User: The target is the flagellar export chaperone FliS from Caldimicrobium sp.

Target sequence: MVRPQPRYLEKEVLSANPAAHVVLLYNRAIALLKQILMAESEEDEVKRVKIRAEAFSKVVDILNYLKACLNFEKGGEIAKNLNEIYEVLIEELIRASIRWDEKPVRDSIEILEKLRDAFYAIGRA

Starting minibinder sequence: MSVFSNKNFKSLESIKKYFDEILKEIKSLKDSNDPKDKEKLKIIIEAFFNAHLIDFKEVEKIIK

Here is the predicted structure of the unmutated complex.
Amino acid sequence: MVRPQPRYLEKEVLSANPAAHVVLLYNRAIALLKQILMAESEEDEVKRVKIRAEAFSKVVDILNYLKACLNFEKGGEIAKNLNEIYEVLIEELIRASIRWDEKPVRDSIEILEKLRDAFYAIGRA
Amino acid sequence: MSVFSNKNFKSLESIKKYFDEILKEIKSLKDSNDPKDKEKLKIIIEAFFNAHLIDFKEVEKIIK
Repeated sequence: MVRPQPRYLEKEVLSANPAAHVVLLYNRAIALLKQILMAESEEDEVKRVKIRAEAFSKVVDILNYLKACLNFEKGGEIAKNLNEIYEVLIEELIRASIRWDEKPVRDSIEILEKLRDAFYAIGRA
Repeated sequence: MSVFSNKNFKSLESIKKYFDEILKEIKSLKDSNDPKDKEKLKIIIEAFFNAHLIDFKEVEKIIK
């Protein structure tokens, strides 16, 4: 039986494409924000509140992680702009989580989709 | 004035507009035959590619 390749080869391939990891985080955040919106049709108030609270917390965690991972030395002005964008998203989503407002949730989905599309456009160059 | 210059983002609407302009600029540079535009596109690609330092294991933990 051939011994399996060490797991570091899989990590090396995945870490050689850091844009793919960013896109995964954007897609996860988008999915969570869509869950927050879909919770509006949940008739059970306790269940609806729980779904939203958990999803908001996870989105904020993703955005804080993305912000913490910014490389200002190599990312230059784009990294600086992303830092401010993540800050505004976090602030608006926390506000929407305290006093429910669907508009910043919908806007954040749109923004994250545009961010993801920019990384897709870069990856195909 | 570059669309990638430092911006003051005070609202979600200003962020949407910023990315609309970025996506337009990327498309324009890709369609151009000007060597200066090709060089600018390369710089933008490298900046986006290098904007984050992400650890694969941390991503798995966060998205669970």

Expert: Every structure and binding outcome here comes from computation, not measurement.

User: Do threonine in place of the binder's Tyr18 and glutamate in place of its Ile54 reduce binding?

Expert: Yes, predicted binding falls sharply. Tyr18 hydrogen-bonds to target Asn81 and rests against Ile85, while Ile54 fits against target His21, Val22 and Cys69. Neither replacement holds a steady contact, and binder Ser5 and Lys7 lose their backbone hydrogen bonds to target Asn81. Either substitution could be responsible. The starting sequence remains the working design.

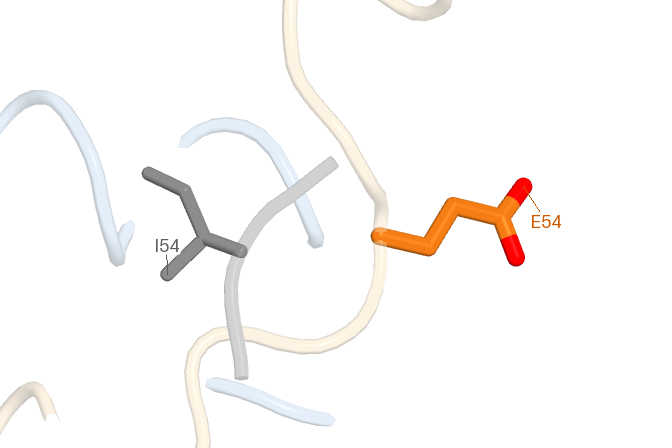
Glutamate (orange) in place of Ile54 (gray, overlaid from the old binder), with no target residues, blue in other close-ups, near enough to draw. Dashes in these pictures mark polar contacts in a single prediction; some don't hold up in repeat predictions, and the text doesn't count them.

User: Verdict on proline in place of Phe9?

Expert: Detrimental, by prediction. Phe9 covers target Asn81, Glu84 and Ile85, whereas proline only grazes Glu84 and Val88. The backbone bonds from binder Ser5 and Lys7 vanish again, suggesting that the aromatic ring helps seat this loop.

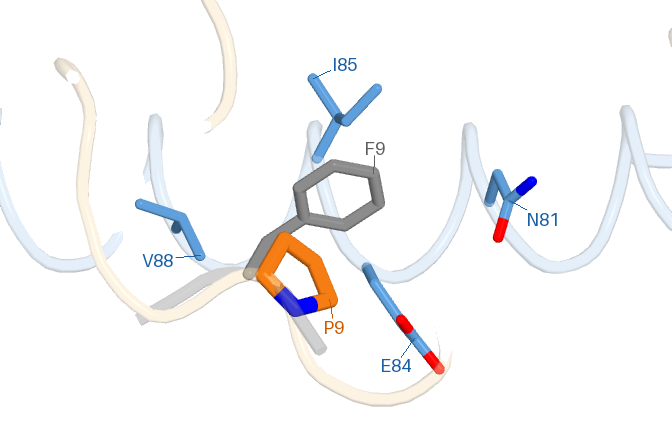
Proline in place of Phe9, with target Asn81, Glu84, Ile85 and Val88.

User: What is the net effect of arginine in place of Phe19 and valine in place of Ile45?

Expert: A large predicted loss in binding. Phe19 lies against target Ile85, Lys114 and Leu115, and Ile45 against target Ile122. The variant cannot be placed reliably, so its contacts are unknown. Putting a charge into a largely nonpolar site is a plausible cause, but valine may contribute.

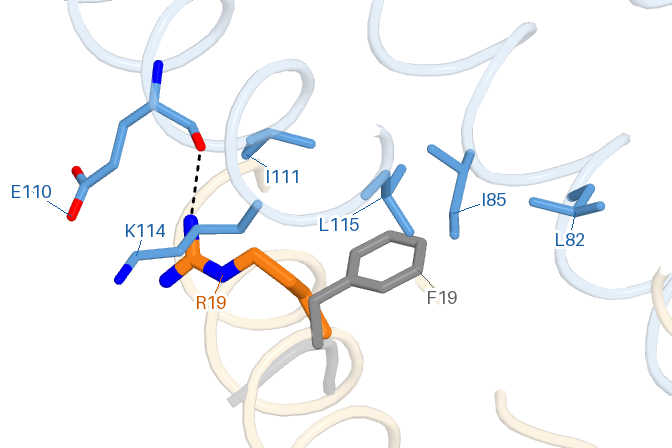
Arginine in place of Phe19, with target Ile85, Ile111, Lys114 and Leu115.

User: Do tyrosines in place of Glu13 and Phe56 reduce binding?

Expert: No, predicted binding holds. Tyr56 meets target His21 as phenylalanine does. Position 13 loses a salt bridge to target Lys103 but also escapes the like charge of Asp107, which may balance out. Neither substitution is kept.

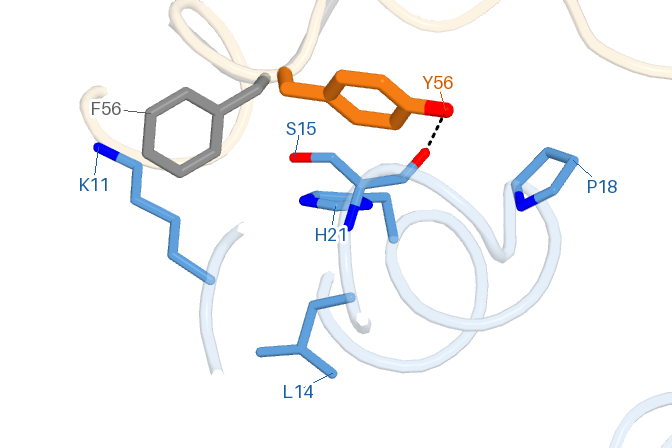
Tyrosine in place of Phe56, with target Leu14, Pro18 and His21.

User: Verdict on glutamine in place of Asp20 and tryptophan in place of Ala47?

Expert: Neutral in the predictions, so neither stays. Asp20's salt bridge to target Lys114 disappears, while tryptophan extends alanine's contact with target Ile78 across Gly75, Gly76 and Glu77. These effects may cancel, or both may be small.

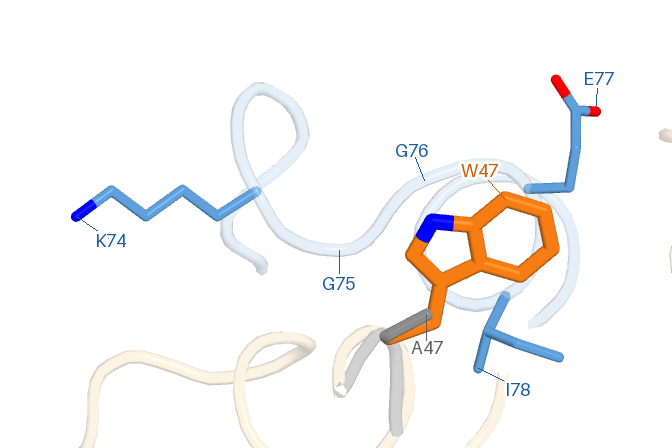
Tryptophan in place of Ala47, with target Lys74 through Ile78.

User: What is the net effect of leucines in place of Phe4 and Phe19?

Expert: A predicted gain in binding, and this becomes the working design. Leu4 retains the contact with target Ile78. Leu19 still meets target Lys114 and Leu115 but trades Ile85 for Ile111. Binder Lys7 and Asp20 also settle against target Asn81 and Lys114, respectively. Smaller nonpolar side chains may allow a closer fit, though neither leucine can be credited alone.

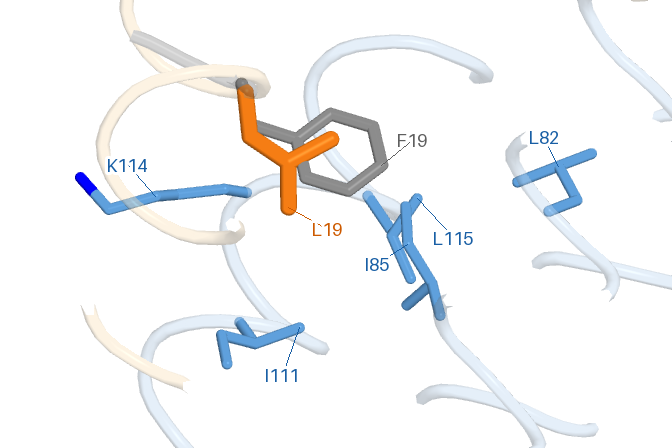
Leucine in place of Phe19, with target Ile85, Ile111, Lys114 and Leu115.

User: Does lysine in place of Glu60 reduce binding?

Expert: No, modelled binding holds. The salt bridge moves from target Lys11 to neighboring Glu10, so either charge apparently finds a partner. Glu60 stays.

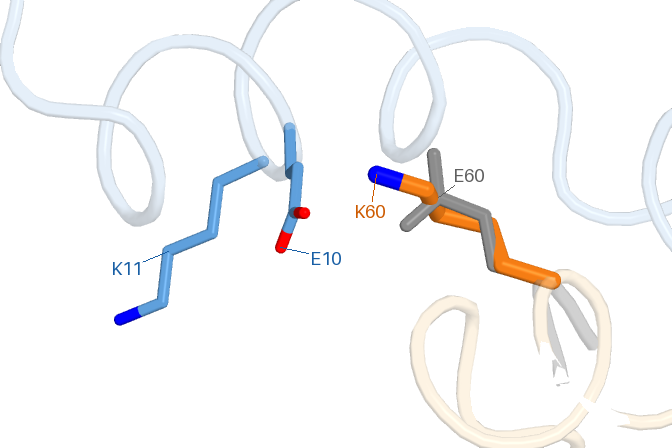
Lysine in place of Glu60, with target Glu10 and Lys11.

User: Verdict on tryptophan in place of Leu12?

Expert: Predicted to be neutral. Leucine already reaches target Glu92, Pro104, Asp107 and Ile111. Tryptophan adds target Val88 and Leu89, but other contacts shift, with binder Lys16 leaving target Ile111, perhaps offsetting the gain. Leu12 stays.

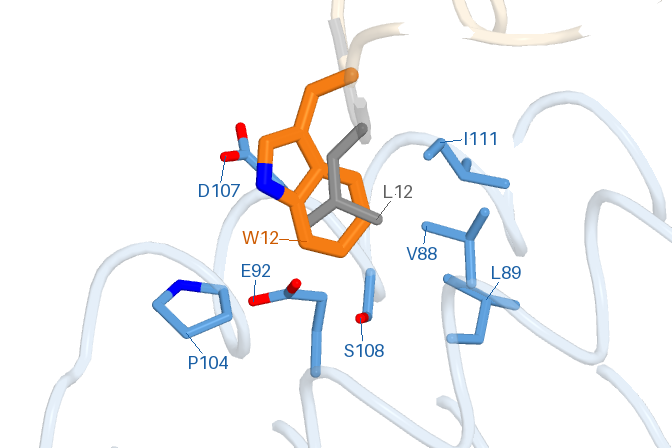
Tryptophan in place of Leu12, with target Val88, Leu89, Glu92 and Ile111.

User: What is the net effect of glutamate in place of Ala47?

Expert: A net gain in predicted binding. Alanine touches only target Ile78. Glutamate also lies along target Gly75 and Gly76 and hydrogen-bonds to the backbone of Glu77 and Ile78. Backbone NH groups are exposed at the start of a helix, which probably suits a carboxylate. Glu47 joins the working design.

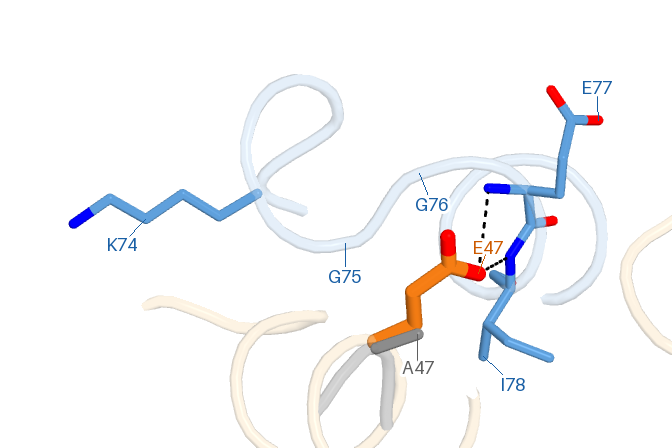
Glutamate in place of Ala47, with target Lys74 through Ile78.

User: Does glutamine in place of Lys7 reduce binding?

Expert: No, it is expected to hold. Both residues touch target Asn81 and hydrogen-bond to it through the backbone, so the charge seems dispensable. Lys7 stays.

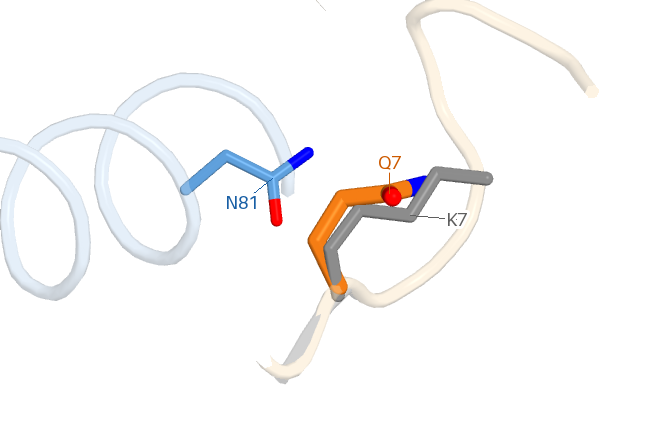
Glutamine in place of Lys7, with target Asn81.

User: Verdict on tyrosine in place of Asn50 and glycine in place of Leu53?

Expert: Detrimental to predicted binding. Position 50 still touches target Lys74, and position 53 keeps its backbone hydrogen bond with target Cys69, so the contacts do not explain the loss. Glycine may make the loop too flexible, but this design cannot separate the substitutions.

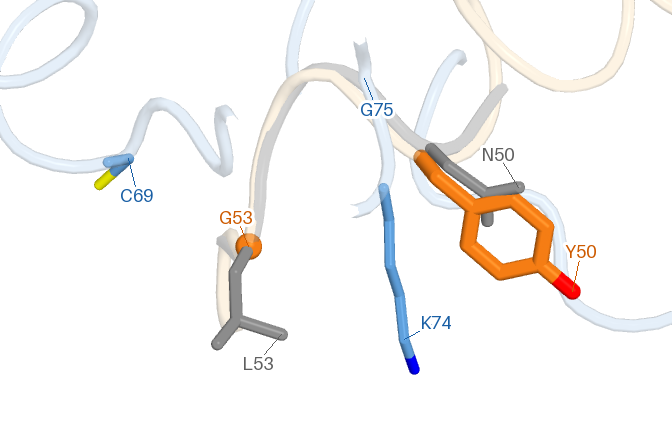
Tyrosine in place of Asn50 and glycine in place of Leu53, with target Cys69, Lys74 and Gly75.

User: What is the net effect of glutamine in place of Glu58?

Expert: No net effect is predicted. Both similarly sized side chains lean on target Tyr65, a contact that appears not to need a charge. Glu58 stays.

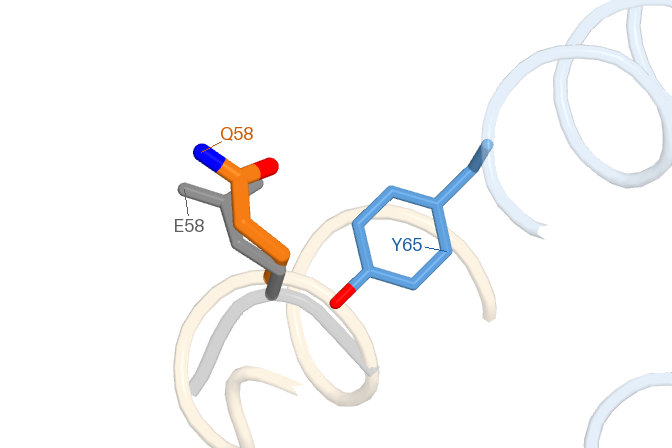
Glutamine in place of Glu58, with target Tyr65.

User: Does tyrosine in place of Asn8 reduce binding?

Expert: No, computed binding holds. Either residue only brushes target Glu84, so the ring finds nothing more to engage. Asn8 stays.

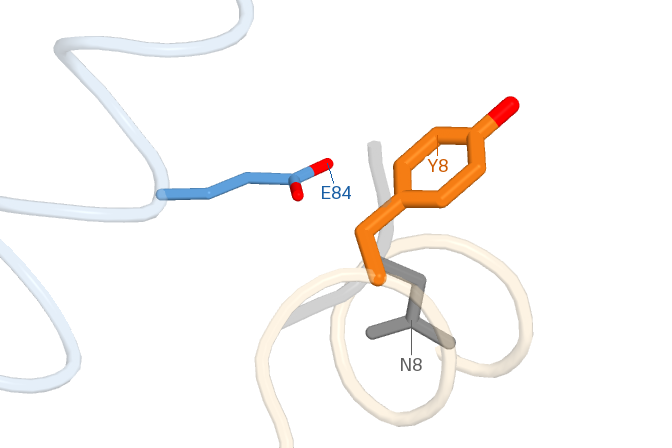
Tyrosine in place of Asn8, with target Glu84.

User: Verdict on tyrosine in place of Asn50 alone?

Expert: Neutral, as modelled, and it is not kept. Tyrosine meets target Lys74 just as asparagine does. This points to Gly53 as the likely problem in the earlier pair.

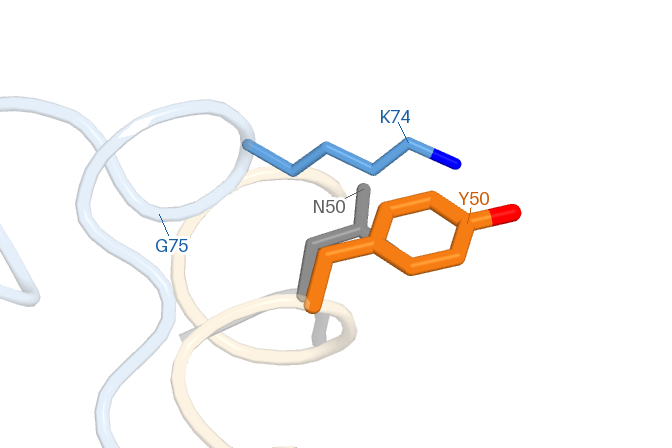
Tyrosine in place of Asn50, with target Lys74 and Gly75.

User: What is the net effect of glutamate in place of Ser5 and asparagine in place of His52?

Expert: A net loss in predicted binding. Glu5 preserves the backbone bond to target Asn81. His52 nestles among target Val22, Leu66, Leu70 and Tyr86, hydrogen-bonding to the last, whereas asparagine reaches only Val22. An underfilled pocket is the likelier cause, although that substitution is not isolated.

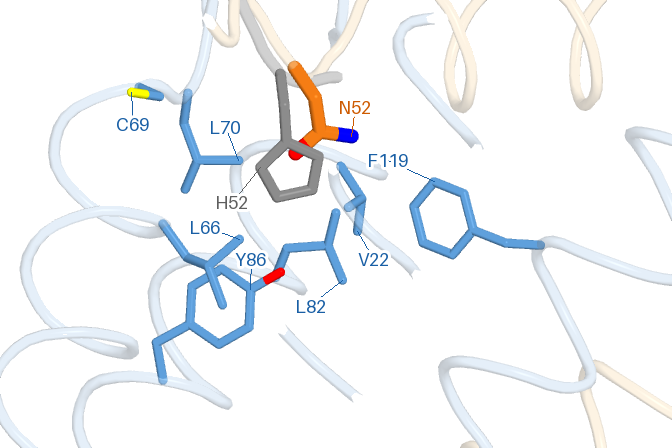
Asparagine in place of His52, with target Val22, Leu66, Leu70 and Tyr86.

User: Does alanine in place of Glu39 reduce binding?

Expert: No, binding is predicted to hold. Neither residue makes lasting contact with the target from this spot on the binder's second helix. Glu39 stays.

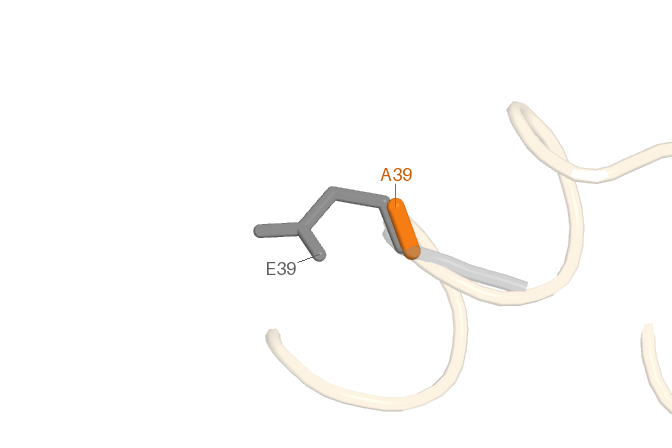
Alanine in place of Glu39, with no target residue near enough to draw.

User: Verdict on tyrosine in place of His52?

Expert: Strongly detrimental, by prediction. Tyrosine keeps histidine's contacts, adds target Cys69 and Phe119, and hydrogen-bonds to the backbone of target Leu66. However, binder Leu53 and Asp55 lose their backbone bonds to target Cys69 and Tyr65, and binder Ile54 leaves target Val22. The larger ring probably pries the loop away.

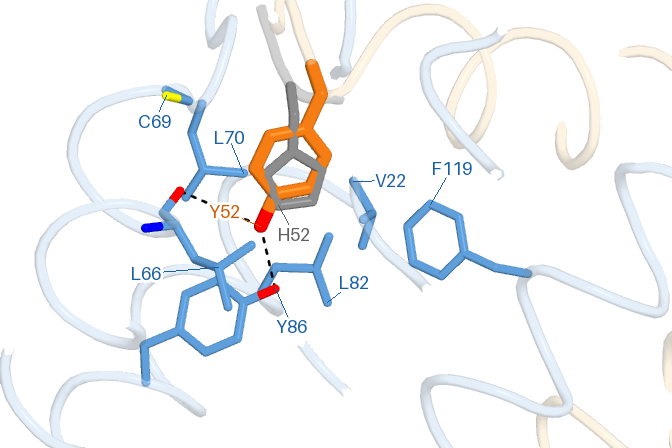
Tyrosine in place of His52, with target Leu66, Cys69, Tyr86 and Phe119.

User: What is the net effect of alanine in place of Leu53?

Expert: None is predicted, and Leu53 stays. The backbone bond with target Cys69 persists. Since leucine's bulk seems unnecessary, glycine's apparent cost more likely reflects flexibility than lost packing.

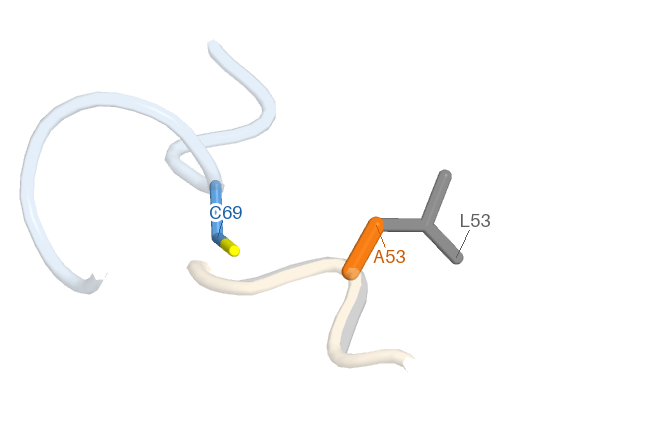
Alanine in place of Leu53, with target Cys69.

User: Which design is best overall?

Expert: The working design with Leu4, Leu19 and Glu47, which has a confidently modelled interface and is predicted to bind far better than the start.

Final sequence: MSVLSNKNFKSLESIKKYLDEILKEIKSLKDSNDPKDKEKLKIIIEEFFNAHLIDFKEVEKIIK

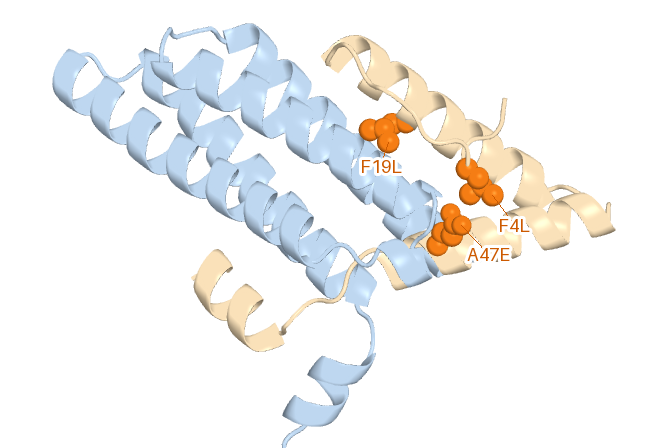
The final complex, with the target pale blue, the binder pale orange and the substituted side chains as orange spheres.

User: What does this target want from a binder?

Expert: The predictions favor nonpolar side chains at binder positions 12, 15, 19, 23, 45 and 48, facing the target helices that carry Ile78, Ile85, Ile111, Ala118 and Ile122. Leucines at 4 and 19 are favored as a pair. Aromatic Phe9 and Tyr18 cover target Asn81 and Ile85, while glutamate at 47 bonds to the target backbone at Glu77 and Ile78.

In the binder's loop after the second helix, they favor histidine at 52, a nonpolar residue at 54, and intact backbone bonds to target Cys69 and Tyr65.

They disfavor proline at 9, tyrosine at 52 and probably glycine at 53. Threonine at 18, asparagine at 52 and charges at 19 or 54 are suspect, though seen only in paired substitutions. Extra bulk at 8, 12 or 50 brings no predicted benefit, so fit appears to matter more than size.